Antibody replacements against a SnoaL-like protein

The target was a SnoaL-like domain-containing protein from Pseudoalteromonas luteoviolacea, and the sequence used may be a single domain of it.

Target sequence: MKYLMLPLLFLAGCSSTSSVDENTKRLCENTLYQYTQIRDKGTTSQYLSLFTKDASFTVKRFGIELNGSKELADRFESARTKNKSVHLLTSGDVYVSAEGQLKAASNFILFMKEKNADVETKVLSGRYIDNLVISNNKCLFQTRDVIVDRIDTL

Starting antibody Fv: VH: QVQLVQSGAEVKKPGASVKVSCKASGYSFDTSPVHWVRQAPGQGLEWMGTIQVFFGSSNYAQKFQGRVSMTRDTSTSTVYMELSSLRYEDTAVYYCARADYTVYYVRGKEHAKEKEYWGQGTLVTVSS VL: QSVLTQPASVSGSPGQSITISCTGTSSDVGRYFRVSWYQQHPGKAPKLMIYEVSNRPSGVSSRFSGSKSGNTASLTISGLQAEDEADYYCFSRAGSSYWVFGGGTKLTVL

Predicted starting complex, target first:
């Protein structure tokens, strides 16, 4: 039995079709990958350059809410001083919402261990849900929400 | 069910230190932050600080900076609050409080629900 | 410095709606979505009634609602009942990694 494909005409009558142009997609995918590299090995200035000045960053599972460049920088520096981390971006999708907001949804794995401690490595798995903006031919995080799905140890 | 059980009441002299424990049962001990909150007799609630149990870092209200230390022992699912150089005005009930995060789905959409748990309180009396 | 101002007391009759205000600044209530309301009966630990401005935890009556406008958060209790008589505190993120309670409001049910 052939699969019956309903034409998109039912949806096109009530809304416009929108897609992310290739250049925007490429800029934002680069930002997603740069986050992992910069978060692990970059400078504070490089880290802040990924975000708008008024950006927010949340990890609800850990009660973390950061607003603006100073709070982002403080957390980044504290985490880098205390922990050795490797962030792996395992997937990513850049899209435009029905409301016209540029967004990304991605999956990550994070290996994390306290420096100067004889402790087990923590492995965090989860998702990033992002609102993005284009500014001066660069894709920036306006919001990054981190969803921690699993915490394991090695 | 998650429960927070605090150590018993203490009587201390001025200048001494007190260490209050807060033992958790439940799967999410190592992920949820713990607030320490006190309430002097007839007074309102006062935030003292928060320990980020997963990361081991703490942030303290400026009023207590230098006198308070918040620590954790993951092997016993216990957090501690130690207050030093006690004064008469430190007489209060001391509470620990934490949130648990539950992720569930409704109609294919992900939702998160936060539950918060409080310890029973620990009375610390500072008297001569 | 972060100071959350609540009225010292409010009162209402059974069945009425009442609103408790919590006024902060653009550095706390006006900045962060983590604004909560706690109910405390005498001799008991506080109970979370509202989190993230307007969300109710499981087991909290729909008579309780929260909102925020500018630097002021509000707790509204509709259909007031005798057991609602308690102290109420707002609690907000304030500055980097700090939190602050409001001074508390005593609700009397007449």
């Amino acid at each position: 039995m052939k699969y019956l494909m309903l034409p998109l005409l039912f949806l096109a009558g009530c809304s416009s079709t929108s897609s992310v142009d290739e250049n925007t997609k490429r800029l934002c995918e680069n930002t997603l990958y740069q986050y992992t590299q910069i978060r692990d090995k970059g400078t504070t200035s490089q880290y802040l350059s990924l975000f708008t000045k008024d950006a927010s960053f949340t990890v609800k599972r850990f009660g973390i809410e950061l607003n603006g460049s100073k709070e982002l920088a403080d957390r980044f520096e504290s985490a880098r001083t205390k922990n050795k981390s490797v962030h792996l971006l395992t997937s990513g999708d850049v899209y435009v919402s029905a409301e016209g907001q540029l967004k990304a949804a991605s999956n990550f794995i994070l290996f994390m261990k306290e420096k100067n401690a004889d402790v087990e490595t923590k492995v965090l798995s989860g998702r990033y849900i992002d609102n993005l903006v284009i500014s001066n031919n660069k894709c920036l995080f306006q919001t990054r929400d981190v969803i921690v799905d699993r915490i394991d140890t090695l | 069910q998650v429960q927070l059980v605090q150590s018993g009441a203490e009587v201390k002299k001025p200048g001494a230190s007190v260490k209050v424990s807060c033992k958790a049962s439940g799967y999410s001990f190592d992920t949820s932050p713990v607030h320490w909150v006190r309430q002097a007799p007839g007074q309102g609630l006062e935030w003292m600080g928060t320990i980020q149990v997963f990361f081991g870092s703490s942030n303290y209200a400026q009023k207590f900076q230098g006198r308070v230390s918040m620590t954790r022992d993951t092997s016993t699912s216990t957090v501690y609050m130690e207050l030093s150089s006690l004064r008469y005005e430190d007489t209060a009930v001391y509470y620990c409080a934490r949130a648990d995060y539950t992720v569930y789905y409704v109609r294919g959409k992900e939702h998160a629900k936060e539950k918060e748990y409080w310890g029973q309180g620990t009375l610390v009396t500072v008297s001569s | 410095q972060s100071v959350l101002t609540q009225p010292a007391s409010v009162s209402g009759s059974p069945g009425q709606s009442i609103t408790i205000s919590c006024t902060g600044t653009s550095s706390d209530v006006g900045r962060y979505f983590r604004v909560s309301w706690y109910q405390q009966h005498p001799g008991k630990a506080p109970k979370l009634m509202i989190y993230e401005v307007s969300n109710r935890p499981s087991g909290v009556s729909s008579r309780f609602s929260g909102s925020k406008s500018g630097n002021t958060a509000s707790l509204t209790i509709s259909g007031l009942q005798a057991e609602d008589e308690a102290d109420y505190y707002c609690f907000s993120r304030a500055g980097s990694s700090y939190w602050v309670f409001g001074g508390g409001t005593k609700l009397t049910v007449l």

The site centred on a loop bearing Lys60 and Phe62 and the strand after it, which carries Ile64, Glu65 and Asn67. Nearby lay helical Glu71, Arg75 and Lys82, and the strand residues Met112, Lys122, Leu124 and Ile151. Antibody residues are marked heavy or light and numbered sequentially along each chain; unmarked residues belong to the target. All structures and binding changes came from computer prediction, with nothing measured in a lab. Each mutant was made from the running best, initially the starting antibody, and compared with it.

Mutant 1 combined heavy F55M with light R31N. Heavy Phe55, in CDR-H2, had rested against Phe62, Ile64, Arg75 and Met112, with a backbone hydrogen bond to Lys82, while light Arg31 lay against Asn67. Predicted binding was much weaker. No reliable pose emerged, but flexible methionine may have filled the largely hydrophobic patch less well than a rigid ring.

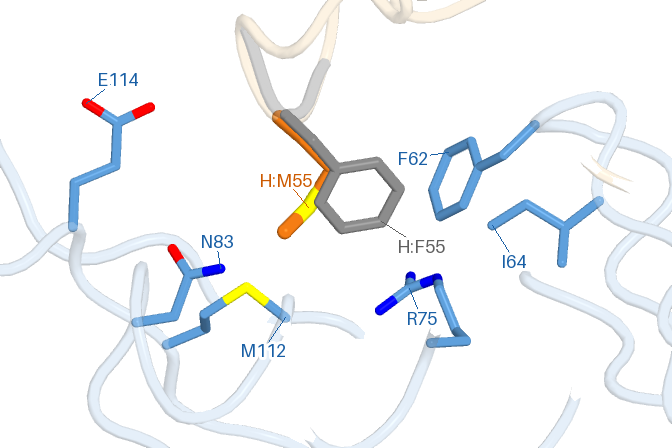
Heavy F55M near Phe62, Ile64, Arg75 and Met112, with the old side chain gray, the new one orange and target residues blue. Each close-up shows one of several predicted models, with close polar atoms joined by dashes; the text follows the consensus of the predictions, so the two can differ.

Mutant 2 was heavy D30E/Q52E/F54I. Heavy Asp30 had no persistent contact, heavy Gln52 hydrogen-bonded to the Phe62 backbone, and heavy Phe54 touched Phe62, Met112, Lys122, Leu124 and Ile151. The trio was predicted to strengthen binding and became the running best. Heavy Glu52 formed a salt bridge with Arg75, heavy Ile54 retained Phe62, Lys122 and Ile151, and heavy Glu30 found no regular partner. The new charge pair was a plausible cause, although it was not tested alone.

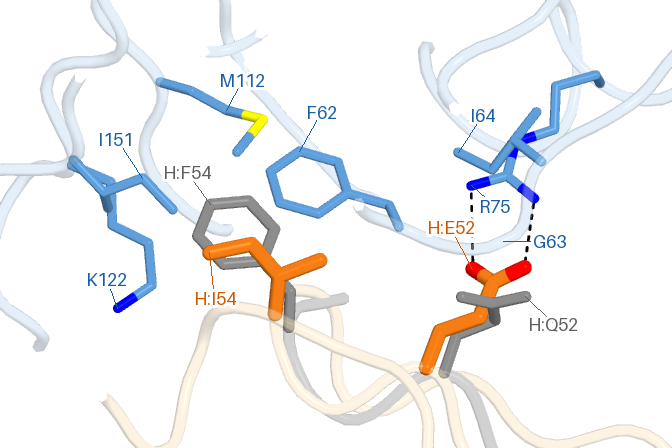
Heavy Q52E/F54I with Phe62, Arg75, Lys122 and Ile151.

Mutant 3 joined heavy I54S to light Y32D/R93L. Heavy Ile54 had sat against Phe62, Lys122 and Ile151. Light Tyr32 touched Glu65 and hydrogen-bonded to Asn67 and Glu71, while light Arg93 bonded to the Gly63 backbone and paired with Glu65. This was expected to be a far weaker binder, and its pose was uncertain. Adding an acid and removing a base near two target glutamates probably hurt, as may the loss of hydrophobic bulk.

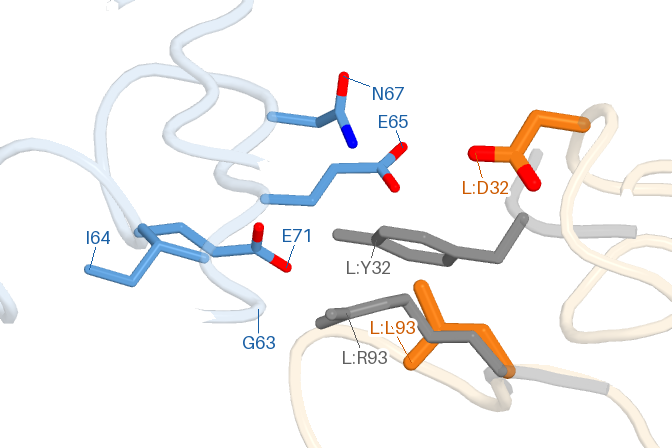
Light Y32D/R93L, overlaid on the earlier design's pose, with Gly63, Glu65, Asn67 and Glu71.

Mutant 4 carried heavy P33H/Y101Q and light Y32T. Heavy Pro33 had met Phe62 and Gly63, heavy Tyr101 in CDR-H3 had leaned on and hydrogen-bonded to Lys60, and light Tyr32 had engaged Glu65, Asn67 and Glu71. The predicted effect was strongly negative. Without a trustworthy pose, the loss of two tyrosines that offered both flat surface and hydrogen bonds was only a likely explanation.

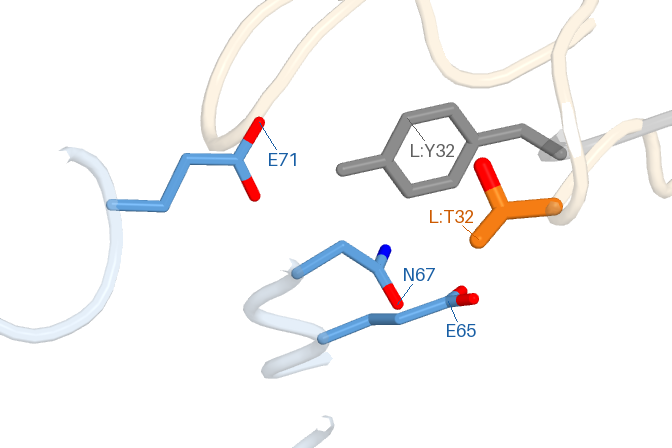
Light Y32T beside Glu65, Asn67 and Glu71.

In mutant 5, heavy E52M and light R31Y replaced the partners of Arg75 and Asn67, respectively. Binding was predicted to weaken sharply. The complex could not be placed with confidence, but neutral methionine could not have preserved the salt bridge to Arg75.

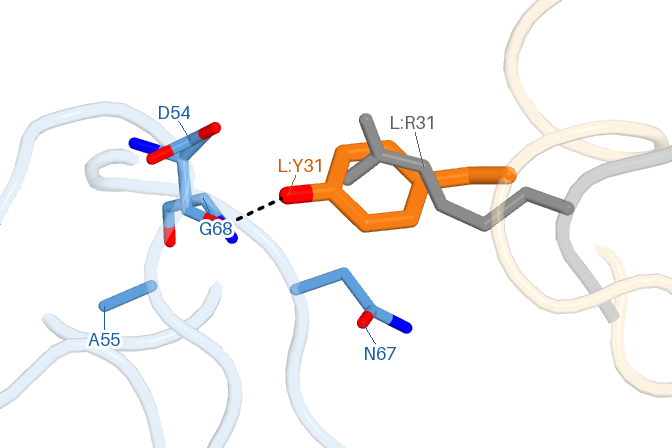
Light R31Y near Asn67 and Gly68.

Mutant 6, heavy V106L/K115L, changed two CDR-H3 residues that lacked lasting target contact. Predicted binding was stronger, and both replacements were carried forward. Neither leucine settled against the target. Heavy Tyr101 moved from Lys60 onto Phe62 and Gly63, while heavy Pro33 loosened from Phe62 and heavy Ile54 left Lys122. The contacts gave no direct explanation; the loop's shape may have changed.

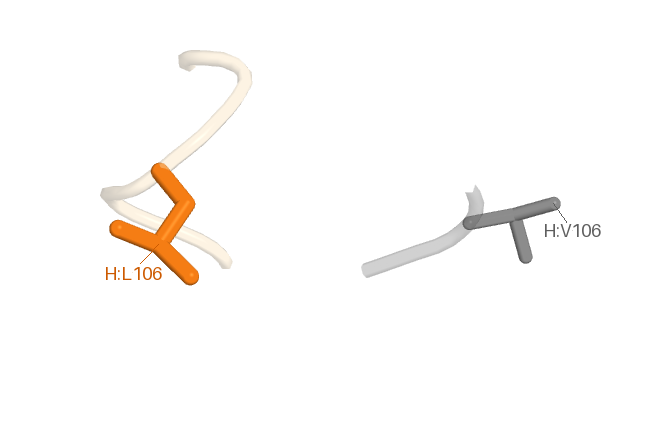
Heavy V106L, with the old binder overlaid on the new pose and no target residue close enough to draw.

Mutant 7 was heavy E52W/Y101K. Heavy Glu52 had paired with Arg75, and heavy Tyr101 had covered Arg61, Phe62 and Gly63. A much weaker binder was predicted. Heavy Trp52 hydrogen-bonded to the Phe62 backbone, and heavy Lys101 held no consistent contact. Losing the salt bridge and the ring together probably outweighed that bond, and lysine seemed ill suited to a loop bearing Lys60 and Arg61.

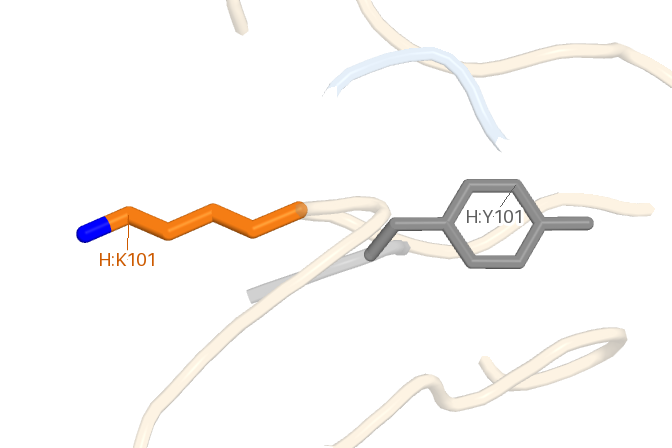
Heavy Y101K, with the old binder overlaid on the new pose and no target residue within drawing range.

Mutant 8 introduced heavy P33R/E52H/S58T. Heavy Pro33 had only grazed Phe62, heavy Glu52 had bridged to Arg75, and heavy Ser58 had no regular partner. The predicted effect was negative. Heavy His52 lay against Phe62 and bonded to its backbone, heavy Arg33 brushed Phe62 and Gly63, and heavy Thr58 stayed free. The backbone bond from heavy Gly56 to Lys82 also disappeared. Contact with Phe62 apparently did not make up for the lost bonds.

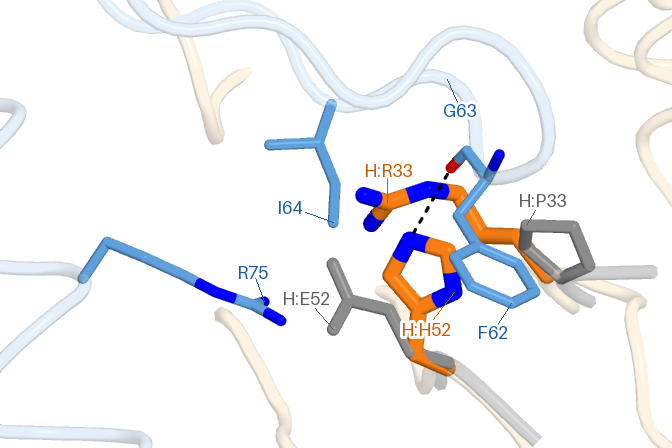
Heavy P33R/E52H with Phe62, Gly63, Ile64 and Arg75.

Mutant 9 combined heavy F55L/Y101G with light R34S. Heavy Phe55 had touched Phe62 and Met112, its backbone bonding to Asn83. Heavy Tyr101 had spanned Arg61 to Gly63, and light Arg34 had formed a salt bridge with Glu65. Predicted binding fell steeply. Heavy Leu55 kept only Met112, heavy Gly101 made a backbone bond to Arg61, and light Ser34 scarcely reached Glu65. Reduced cover over Phe62 and the missing charge pair could both have contributed.

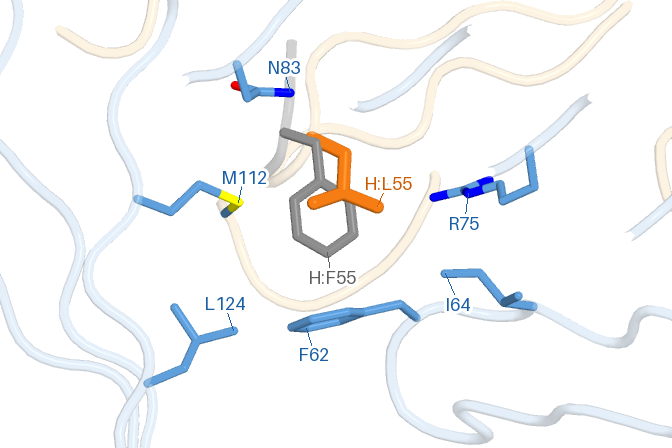
Heavy F55L near Phe62, Asn83 and Met112.

Mutant 10 paired heavy Y101K with light R34N, altering the ring over Arg61 to Gly63 and the partner of Glu65. It was expected to bind far more weakly. Heavy Lys101 touched only Arg61, and light Asn34 made no stable contact. With heavy Phe55 intact this time, the result suggested that heavy Tyr101, light Arg34 or both mattered.

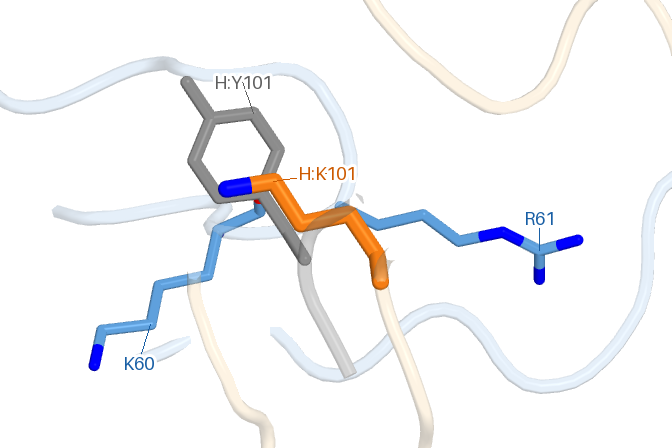
Heavy Y101K beside Lys60 and Arg61, with the old binder overlaid on the new pose.

Mutant 11 was light R93V/S96F, in CDR-L3. Light Arg93 had hydrogen-bonded to the Gly63 backbone, and light Ser96 had nestled against Glu71. The pair was predicted to weaken binding greatly, and no dependable pose was found. Valine's side chain cannot donate that bond, and phenylalanine may have crowded a polar surface.

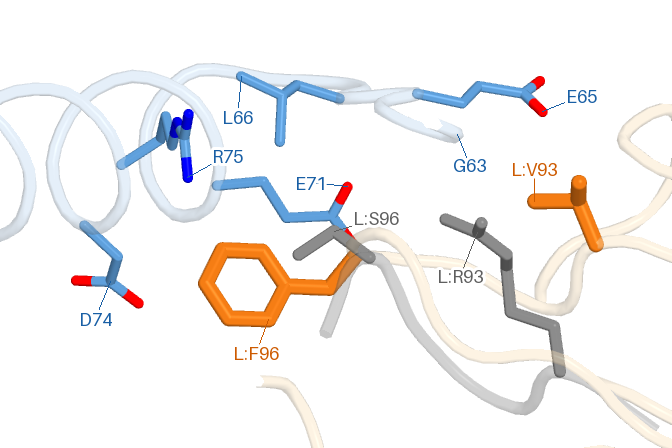
Light R93V/S96F with Gly63, Glu65, Leu66 and Glu71.

Mutant 12 carried heavy F55V/G56N/Y105H. Heavy Phe55 had contacted Phe62, Met112 and Asn83, heavy Gly56 had bonded through its backbone to Lys82, and heavy Tyr105 had touched Ile147. Predicted binding was considerably weaker. Heavy Val55 kept Met112 and Asn83 but lost Phe62, heavy Asn56 bonded to Glu114 instead of Lys82, and heavy His105 disengaged. The new polar bond seemed poor compensation for the lost aromatic contacts.

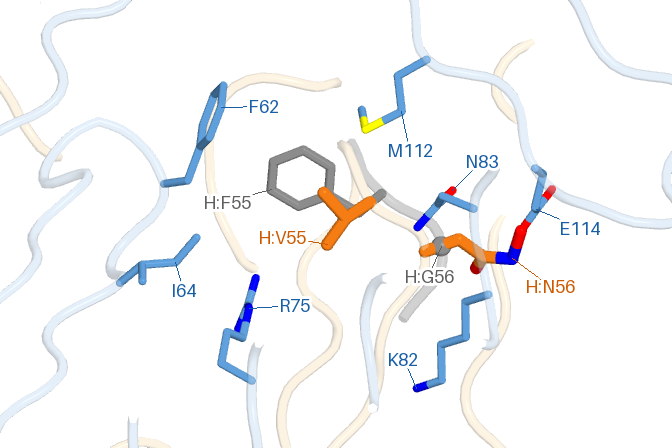
Heavy F55V/G56N with Phe62, Lys82, Asn83, Met112 and Glu114.

Mutant 13 was heavy P33T/H111G. Heavy Pro33 had skimmed Phe62, and heavy His111 had no sustained contact. The predicted effect was positive, making this the running best. Heavy Thr33 still only skimmed Phe62, and heavy Gly111 remained unengaged. Elsewhere, heavy Thr31 gained Phe62, heavy Tyr105 gained Arg61, and heavy Ile54 traded Ile151 for Lys122. The benefit was presumably indirect, perhaps through altered loop flexibility.

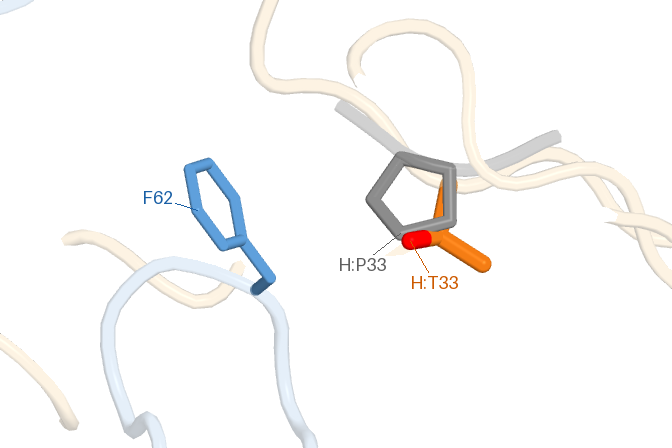
Heavy P33T next to Phe62.

Mutant 14, heavy T31N/F55Y, changed two neighbours of Phe62; heavy Phe55 had also engaged Met112 and Asn83. It was expected to be a weaker binder. Heavy Asn31 left Phe62 to hydrogen-bond with Arg61, while heavy Tyr55 kept the old contacts and added Ile64. The contacts did not clearly explain the decline, though a hydroxyl may have been costly in this hydrophobic patch.

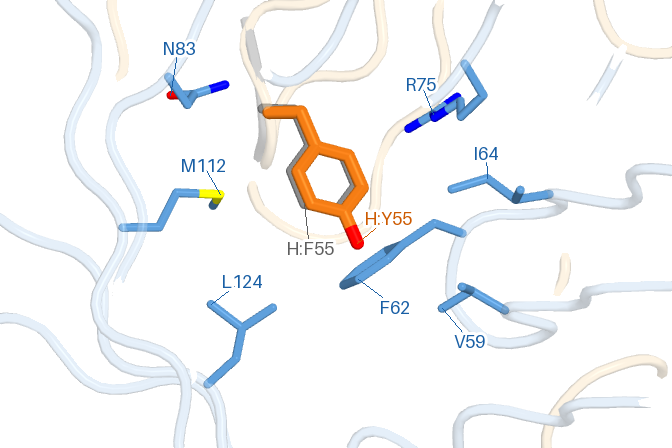
Heavy F55Y among Phe62, Ile64, Asn83 and Met112.

Mutant 15 was heavy G56M/Y101R. Heavy Gly56 had bonded to Lys82, and heavy Tyr101 had rested on Phe62 and Gly63. Predicted binding was weaker. Heavy Met56 touched Glu114 in place of Lys82, and heavy Arg101 kept tyrosine's contacts while adding a bond to the Phe62 backbone. Heavy Tyr105 lost its bond to the Val148 backbone, and light Tyr32 no longer lay against Glu71. Those losses, or positive charge near the basic loop, may have been responsible.

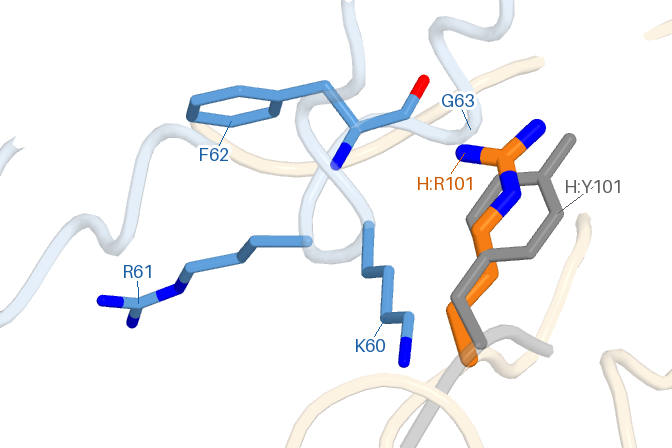
Heavy Y101R beside Lys60, Arg61, Phe62 and Gly63.

Mutant 16 joined heavy E52F to light R31H/R93L, replacing the partners of Arg75, Asn67 and the Gly63 backbone. The set was predicted to weaken binding. Heavy Phe52 settled against Phe62 and Ile64, light His31 lost touch, and light Leu93 lay against Glu65. Added hydrophobic contact apparently could not repay the lost salt bridge and hydrogen bond.

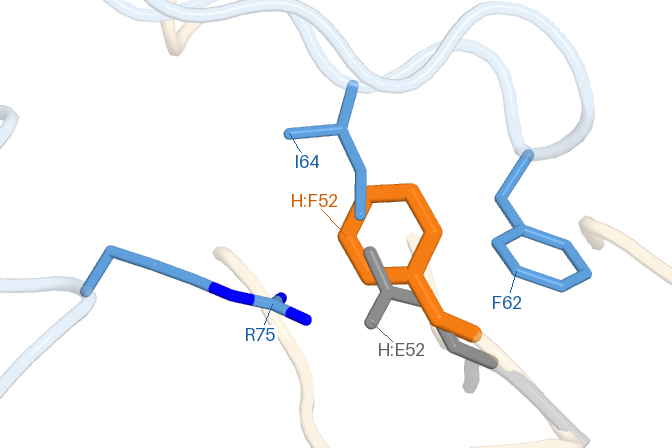
Heavy E52F with Phe62, Ile64 and Arg75.

Mutant 17 combined heavy F55G with light Y32T/S96G. Heavy Phe55 had engaged Phe62, Met112 and Asn83, light Tyr32 had hydrogen-bonded to Asn67 and Glu71, and light Ser96 had touched Leu66 and Glu71. The predicted effect was negative. Heavy Gly55 kept only the backbone bond to Asn83, light Thr32 disengaged, and light Gly96 bonded through its backbone to Glu71. Light Arg31 left Asn67 for Glu71 and the Glu65 backbone, perhaps cushioning the loss of both rings and of heavy Gly56's bond to Lys82.

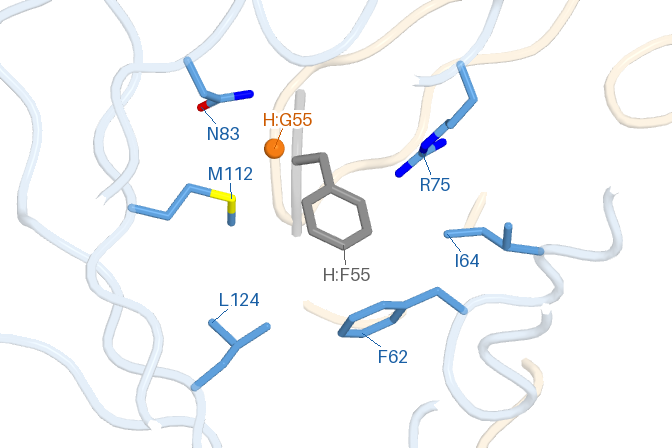
Heavy F55G near Phe62, Asn83 and Met112.

The overall best was mutant 13, which accumulated heavy D30E/P33T/Q52E/F54I/V106L/H111G/K115L and left the light chain unchanged. Its predicted binding was far stronger than the starting antibody's, with a confidently modelled interface.

Final antibody Fv: VH: QVQLVQSGAEVKKPGASVKVSCKASGYSFETSTVHWVRQAPGQGLEWMGTIEVIFGSSNYAQKFQGRVSMTRDTSTSTVYMELSSLRYEDTAVYYCARADYTVYYLRGKEGAKELEYWGQGTLVTVSS VL: QSVLTQPASVSGSPGQSITISCTGTSSDVGRYFRVSWYQQHPGKAPKLMIYEVSNRPSGVSSRFSGSKSGNTASLTISGLQAEDEADYYCFSRAGSSYWVFGGGTKLTVL

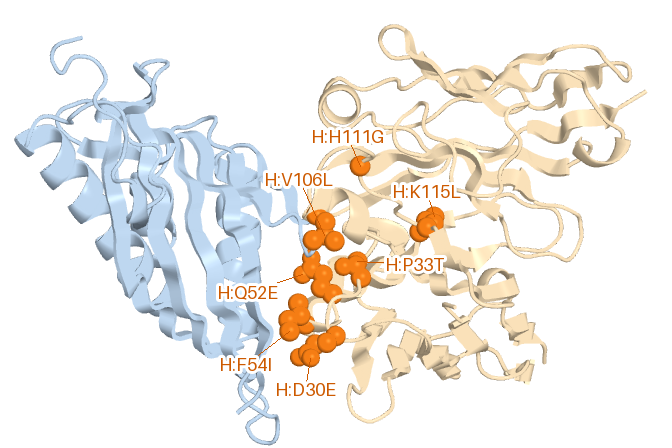
The final complex, with the target pale blue, the antibody pale orange and side chains that differ from the start as orange spheres.

Because replacements always came in groups, preferences at single positions remained inferences. The predictions favored surrounding Phe62 with heavy Thr31, Ile54, Phe55 and Tyr101, with phenylalanine at heavy 55 also reaching Met112. They favored glutamate at heavy 52 opposite Arg75 and glycine at heavy 56 beside Lys82. The final model also paired heavy Glu30 with Lys122 and heavy Arg72 with Glu114, while heavy Tyr104 and Tyr105 lay along Lys60 and Arg61.

Along the polar stretch from Gly63 to Glu71, the predictions favored hydrogen-bond donors and positive charge: light Arg31, Tyr32, Arg34 and Arg93, with a small serine at light 96. They disfavored mutants that removed the acid facing Arg75, shrank the interface rings, put a base at heavy 101, or stripped the light chain of its arginines. Gains in predicted binding also came from loop positions with little or no target contact, where the working contacts could be left largely in place.